# Shaping a nanobody against a C-type lysozyme inhibitor domain

The target is a C-type lysozyme inhibitor domain-containing protein from Rhodobacterales.

Target sequence: MQKTLTLTLTLATLISTATVAVADRAMVSDHGVVYSETAFDSGSRLVRANETITLTDRCTAKIDGKGNGSWRWNAGGTEVTVGTYAVRFDDVPLISMMACAS

Starting nanobody, numbered sequentially: QVQLQESGGGLVQAGGSLRLSCAASERTFSISEIGWFRQGPGKEREFAAAIIVRSGSTYYADSVKGRFTISRDNDKNTVYLQMNSLKPDDTAVYYCAAFLVYYDRVTGRRKLDIYWGQGTQVTVSS

Computed backbone of the complex, before any changes:
């Protein structure tokens, strides 16, 4: 019996049944920065190595480490603002709230 | 591809009423939200009203709250905008819009598509 086989079986079980959330799509900022977007029931989450943005169905936004703000969309894309910090995208998030139009 | 067909626009006196309709061409699409935007003379397109298909929740711009009512036909991909107590400032082209969220079977990822109708003119005279 291989001792590494026991560890491999444990890891293989976790890997083979992986429940890792897969990003729904890429969401690219107007400066070319790529976020992975995952939709959930009340929002969208945009993730990159050093930044996580949560957008809600109430037009609110949170950027981890920067605080709370808002998001809006129009024909030109989407803007997320938290204080003086802003991120713009050429697309609308999957949460896609018409009421969050600007 | 979804096509949206608006109807019901026209000329009406201030204080009057109109009912707009928007029919989606096919029911097989994953329409998540249907609503109305409007664009007045010299203005940017603005949100007016929407309904979330799954929950039935409705949303209104502050400028139309209490005067406009959005509703959906239970059996069809058709929404209505009942516009009461109309004011000259309600003069605009009214656009039906639909958000579709579905899986792209090739990539296995979600896609968002936005579809717009051609618009219908509403003119409110004083």
């Amino acid at each position: 019996m291989q001792k590494t086989l026991t560890l491999t079986l444990t890891l293989a079980t976790l890997i083979s049944t992986a429940t890792v959330a897969v990003a729904d799509r890429a969401m690219v900022s107007d400066h070319g920065v790529v976020y992975s977007e995952t939709a959930f029931d009340s929002g969208s989450r945009l993730v990159r190595a050093n930044e996580t943005i949560t957008l809600t169905d109430r037009c609110t936004a949170k950027i981890d480490g920067k605080g709370n703000g808002s998001w809006r969309w129009n024909a030109g894309g989407t803007e997320v603002t938290v204080g003086t910090y802003a991120v713009r995208f050429d697309d609308v998030p999957l949460i896609s709230m018409m009421a969050c139009a600007s | 591809q979804v096509q949206l067909q608006e109807s019901g626009g026209g000329l009406v006196q201030a204080g009057g009423s109109l009912r707009l309709s928007c029919a989606a061409s096919e029911r097989t699409f994953s329409i998540s939200e249907i609503g109305w935007f409007r664009q007045g003379p010299g203005k940017e397109r603005e949100f007016a009203a929407a309904i979330i298909v799954r929950s039935g929740s409705t949303y209104y711009a502050d400028s139309v709250k209490g005067r406009f009512t959005i509703s959906r036909d239970n059996d069809k991909n058709t929404v209505y905008l009942q516009m009461n107590s109309l004011k000259p400032d309600d003069t605009a082209v009214y656009y039906c819009a639909a958000f579709l969220v579905y899986y792209d079977r090739v990539t296995g990822r979600r896609k968002l598509d936005i579809y717009w109708g051609q618009g219908t003119q509403v003119t409110v005279s004083s």

All structures and binding effects described here are computed predictions, not measurements.

## CDR1, CDR2 and CDR3 around target Met98

Q: Binder Ile34 grazes target Met98, Phe99 rests against target Trp73, Ser96 and Met98, and Leu112 meets target Val92. What do I34F, F99L and L112Y do together?

A: Predicted affinity falls sharply, and no reliable bound arrangement emerges. Losing the ring at 99 or adding bulk at 34 or 112 could be responsible, but the changes cannot be separated.

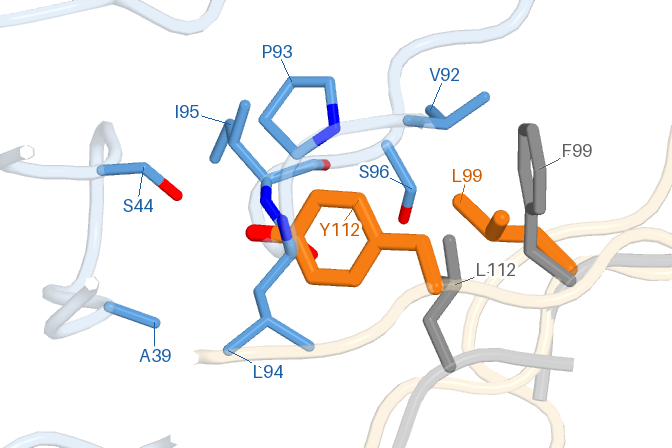
L112Y and F99L laid onto the earlier pose, with old side chains gray, new ones orange and target residues, including Val92, Leu94 and Ser96, blue. Here and below, any dashes link polar atoms that lie close in one sampled model; the text follows the consensus of the predictions, so the two can differ.

Q: Binder Glu33 touches target Met97 and Met98 and hydrogen-bonds to the latter's backbone. Ala50 meets target Met98, and Tyr59 covers target Met97 and Ala99. How do E33T, A50T and Y59G fare?

A: They are expected to hurt badly. The binder cannot be placed with confidence, perhaps because several supports for the target's methionines are disturbed at once.

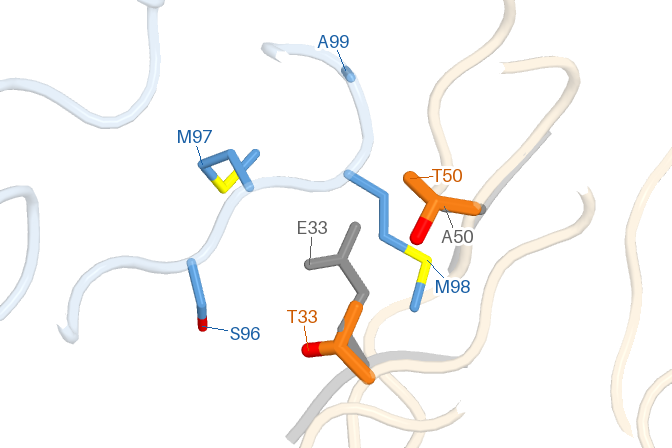
E33T and A50T laid onto the earlier pose beside target Ser96 through Ala99.

Q: Still in the starting design, binder Ile52 lies against target Met97. What follows from I52K?

A: Computed binding goes up greatly, making this the best design so far. Lys52 keeps the Met97 contact and hydrogen-bonds to the backbone of target Ile95 and Ser96. Lysine probably suits the site because its hydrocarbon stem can pack while its amine reaches carbonyl oxygens.

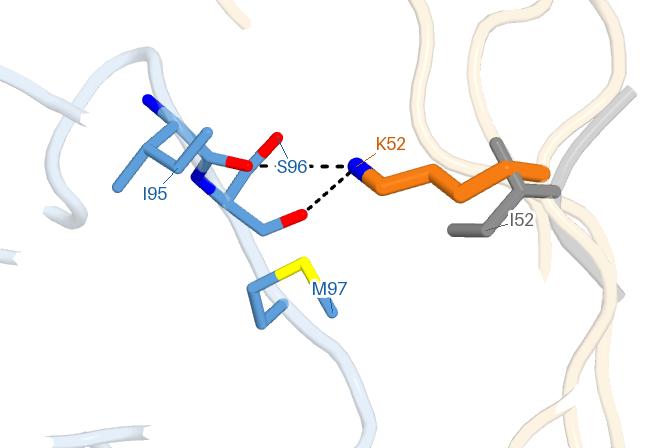
I52K beside target Ile95, Ser96 and Met97.

Q: With Lys52 in place, binder Leu112 touches target Leu94 and Ser96. What does L112V do?

A: Predicted affinity rises, and the change is kept. Val112 sits against target Val92 and Leu94, and binder Phe99 now reaches Val92 too. A side chain that branches close to the backbone may fit this hydrophobic patch more neatly.

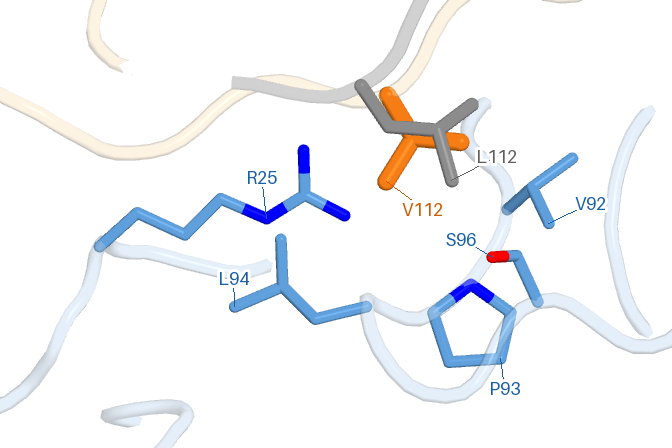
L112V among target Val92, Leu94 and Ser96.

Q: Binder Lys52 bonds to the backbone of target Ile95 and Ser96 and leans on Met97. What happens with K52D?

A: It is predicted to destabilize the complex severely. Asp52 makes no lasting contact, the binder shifts, and its Tyr59 leaves target Met97 and Ala99. The likely reason is that a short, negative side chain cannot donate hydrogen bonds to backbone carbonyls.

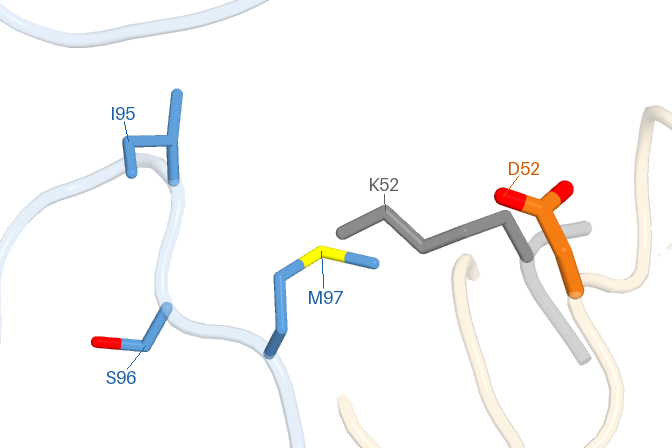
K52D next to target Ile95, Ser96 and Met97.

Q: Binder Glu33 bonds to the target backbone at Met98, Lys52 does so at Ile95 and Ser96, and Ile114 contacts target Trp73. How do E33H, K52H and I114F affect the complex?

A: Computed binding drops steeply, leaving no trustworthy arrangement to inspect. Histidines may be unable to reproduce those backbone bonds, though the larger ring at 114 could also contribute.

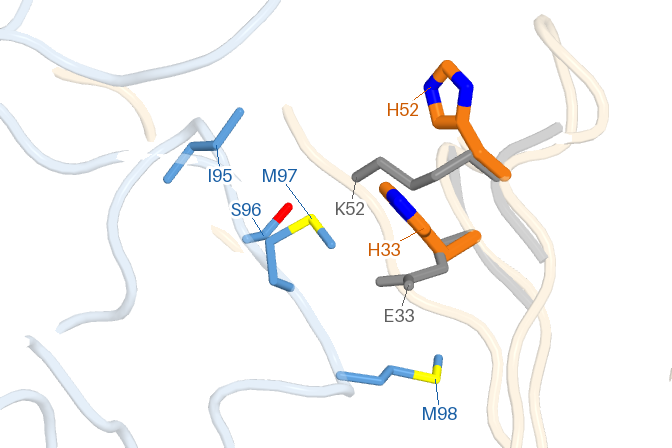
E33H and K52H laid onto the earlier pose near target Ile95 through Met98.

## Loops near target Asp41 and Asp24

Q: The best design so far still carries I52K and L112V, and its Arg54 has no consistent target contact. What comes of R54H?

A: Predicted affinity is essentially unchanged, so arginine stays. His54 finds no steady partner either, which probably explains the indifference.

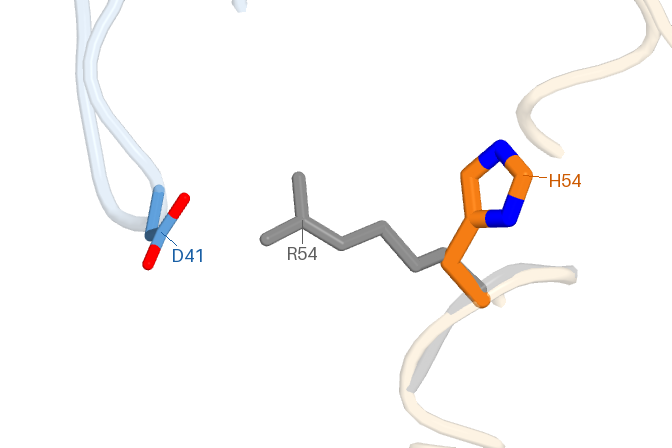
R54H shown with target Asp41.

Q: Binder Tyr103 has no regular partner on the target. What does Y103R bring?

A: Computed binding holds about level, and the change is not kept. Arg103 only brushes target Asp24. Opposite charges can attract, but this encounter seems too glancing to matter.

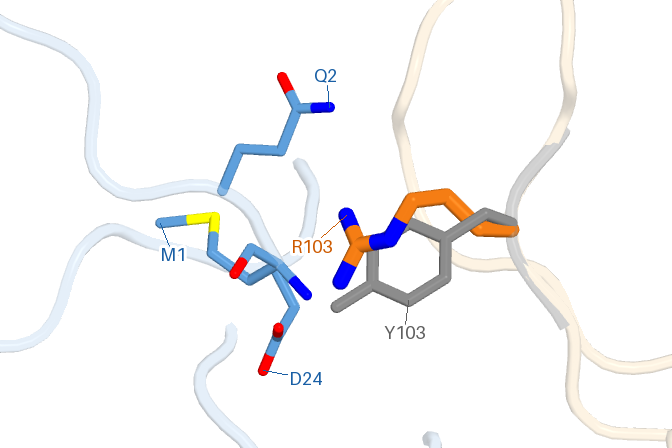
Y103R shown with target Met1, Gln2 and Asp24.

## Target Trp73 and the loop from Val92 to Ala99

Q: Binder Lys52 bonds to the target backbone, Ile114 meets target Trp73, and Phe99 spans target Trp73, Val92, Ser96, Met97 and Met98. What results from K52Y, F99R and I114L?

A: The combination is expected to hurt greatly. The binder shifts, Tyr52 merely skims target Met97, and Arg99 retains only target Trp73 and Ser96, while Leu114 touches target Trp73 and Met98. Lost hydrogen bonds at 52 and reduced hydrophobic packing at 99 are both plausible causes.

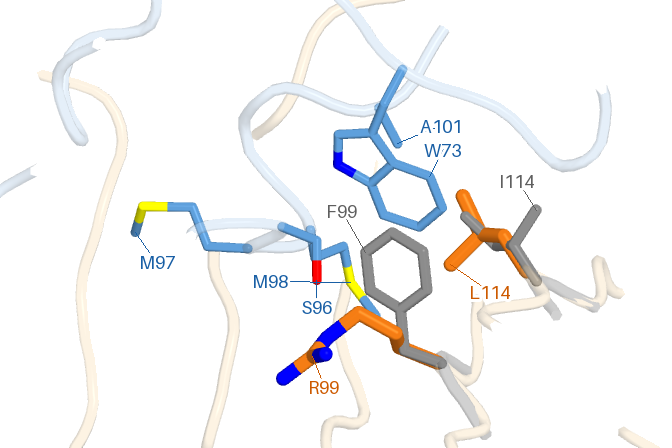
F99R and I114L near target Trp73, Ser96 and Met98, with the old binder laid onto the new pose.

Q: Binder Ile34 grazes target Met98, Val112 contacts target Val92 and Leu94, and Ile114 rests on target Trp73. How do I34M, V112I and I114L fare?

A: They are predicted to stabilize the complex, and all three join the best design so far. Ile112 adds target Ser96 to its neighbors, while Met34 and Leu114 keep their predecessors' contacts. Binder Ser32 gains a hydrogen bond to target Ser96, and Glu33 gains one to the backbone of target Met97. Subtle repacking may seat CDR1 better, but no single change can take the credit.

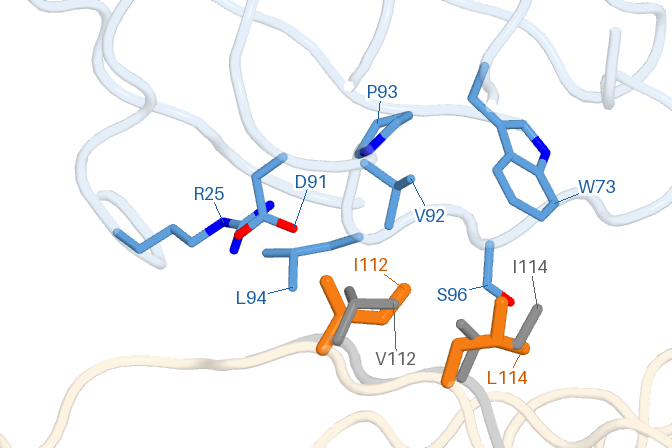
V112I and I114L beside target Trp73, Val92, Leu94 and Ser96.

Q: Binder Gly35 lightly touches target Met98, Ala50 sits against that same residue, and Ile112 meets target Val92, Leu94 and Ser96. What do G35M, A50P and I112P do?

A: Predicted affinity falls a long way, and no convincing complex is modelled. Proline restricts the backbone and removes an amide hydrogen, while methionine needs much more room than glycine, so the binder's own fold may suffer.

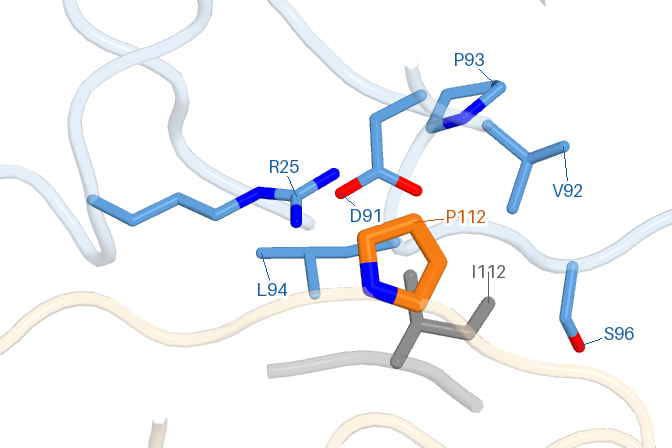
I112P laid onto the earlier pose by target Val92, Leu94 and Ser96.

Q: Binder Tyr59 lies across target Met97 and Ala99. What is the effect of Y59S alone?

A: Computed binding goes down sharply. Ser59 hardly reaches either residue. Binder Lys52 also loses its bond to target Ile95, Arg109 its bond to target Ala23, and Arg54 a salt bridge that it has by now formed with target Asp41. The broad ring probably steadies the interface well beyond its own neighbors.

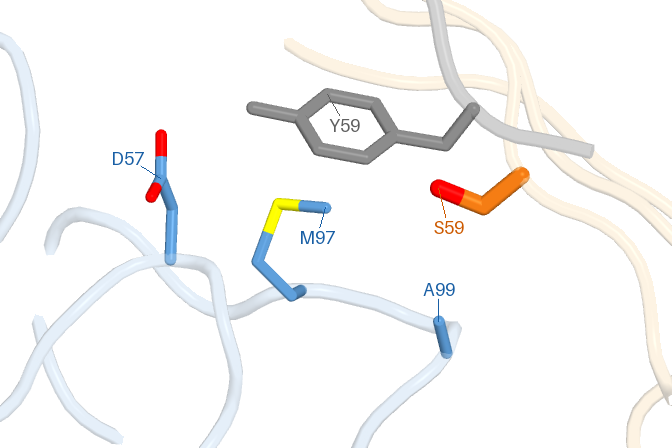
Y59S beside target Asp57, Met97 and Ala99.

Q: Binder Phe99 nestles among target Trp73, Val92, Ser96 and Met98. What happens when F99Y adds a hydroxyl?

A: This is expected to hurt severely. No dependable bound structure remains, so contacts cannot show why. The site may lack room or a hydrogen-bond partner for a buried hydroxyl. Since the variants carrying leucine or arginine here also fare poorly, a plain aromatic ring appears to fit best.

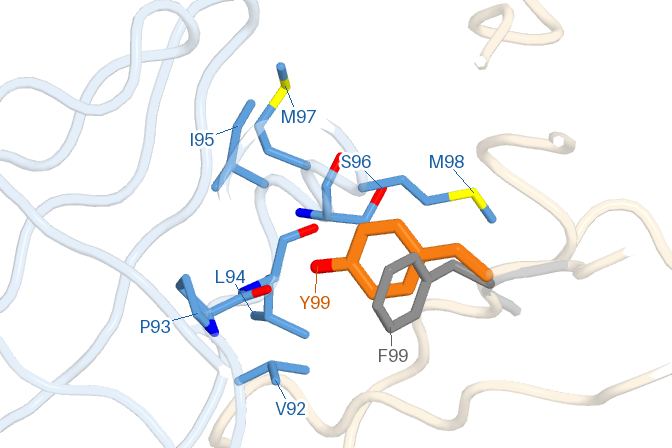
F99Y laid onto the earlier pose along target Val92 through Met98.

Q: Binder Ala50 contacts target Met98, which binder Ala98 just grazes, and Lys111 brushes target Arg25 and Leu94. What follows from A50V, A98S and K111L?

A: They are predicted to destabilize the complex strongly. Val50 still meets target Met98 and Ser98 still grazes it, but Leu111 has no steady partner. The binder moves, and its Lys52 trades the backbone bonds for a salt bridge with target Asp57. Extra bulk at 50 may displace the target loop, though this variant does not isolate that effect.

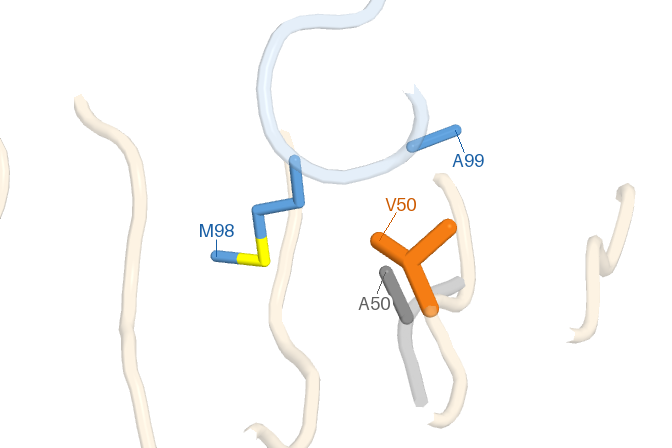
A50V next to target Met98 and Ala99.

Q: Binder Ile112 rests against target Val92, Leu94 and Ser96. How does I112L, which moves a methyl branch, compare?

A: Predicted affinity falls, so isoleucine stays. Leu112 loses target Leu94, and hydrogen bonds from binder Ser32, Glu33 and Lys52 to target Ser96 or Met97 disappear. Valine and isoleucine each outperform leucine in a direct comparison, suggesting a preference for branching at the beta carbon.

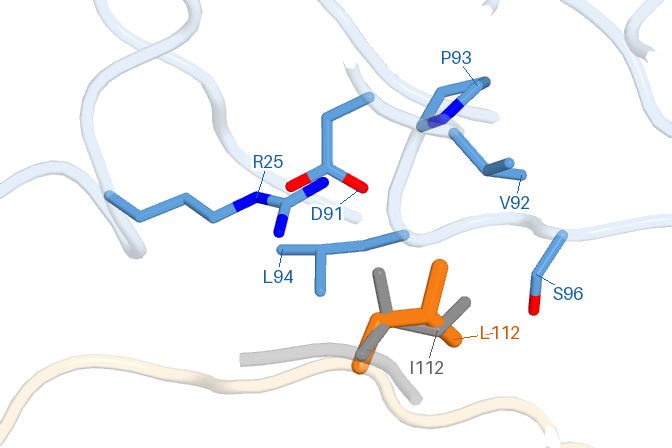
I112L among target Val92, Leu94 and Ser96.

Q: Binder Glu33 hydrogen-bonds to target Ser96 and the backbone of Met97 and Met98. Arg54 pairs with target Asp41, and Ile112 contacts target Val92, Leu94 and Ser96. What do E33G, R54Y and I112L do together?

A: Computed binding goes down steeply, and the binder finds no credible placement. I112L is already expected to hurt alone, and removing the glutamate's hydrogen bonds and the arginine's salt bridge probably adds to the cost.

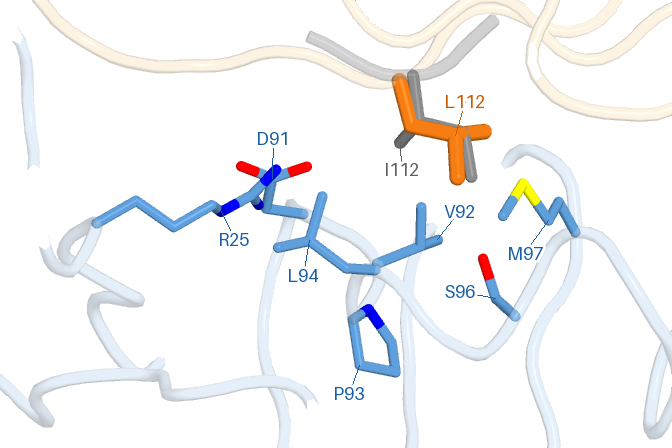
I112L shown with target Val92, Leu94, Ser96 and Met97.

## The whole interface

The best design overall carries I34M, I52K, L112I (reached through valine) and I114L. Its interface is modelled with confidence, and its predicted affinity is far above that of the starting nanobody.

Final sequence: QVQLQESGGGLVQAGGSLRLSCAASERTFSISEMGWFRQGPGKEREFAAAIKVRSGSTYYADSVKGRFTISRDNDKNTVYLQMNSLKPDDTAVYYCAAFLVYYDRVTGRRKIDLYWGQGTQVTVSS

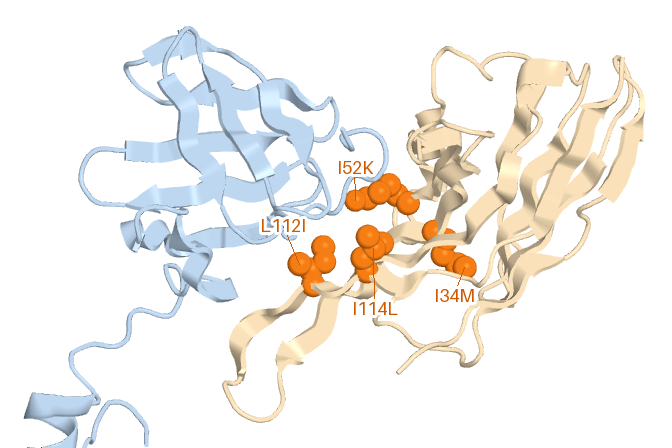
The final complex, with the target pale blue, the binder pale orange and side chains that differ from the start as orange spheres.

The predictions favor a binder that surrounds target Met98 with nonpolar side chains: Phe37, Phe47, Ala50, Ala97 and Phe99. Around that core, they favor the broad ring of Tyr59 over target Met97 and Ala99, a beta-branched hydrophobic residue at 112 against target Val92 and Leu94, and an aliphatic residue at 114 on target Trp73.

They also favor hydrogen bonds to the target loop from Ile95 to Met98. The clearest case is binder Lys52, a long, flexible donor, with Ser32 and Glu33 alongside, although Glu33 is only changed in combinations. At the edge, binder Arg109 and Arg110 bond to the backbone of target Ala23 and Asp24, while the changes tried at binder positions 54 and 103 make little difference.

The predictions argue against an acid at binder position 52, a small residue at 59, a hydroxyl on the ring at 99 and leucine at 112. With less certainty, because the changes come in groups, they also discourage replacing Glu33, enlarging Gly35 or Ala50, and placing proline at 50 or 112.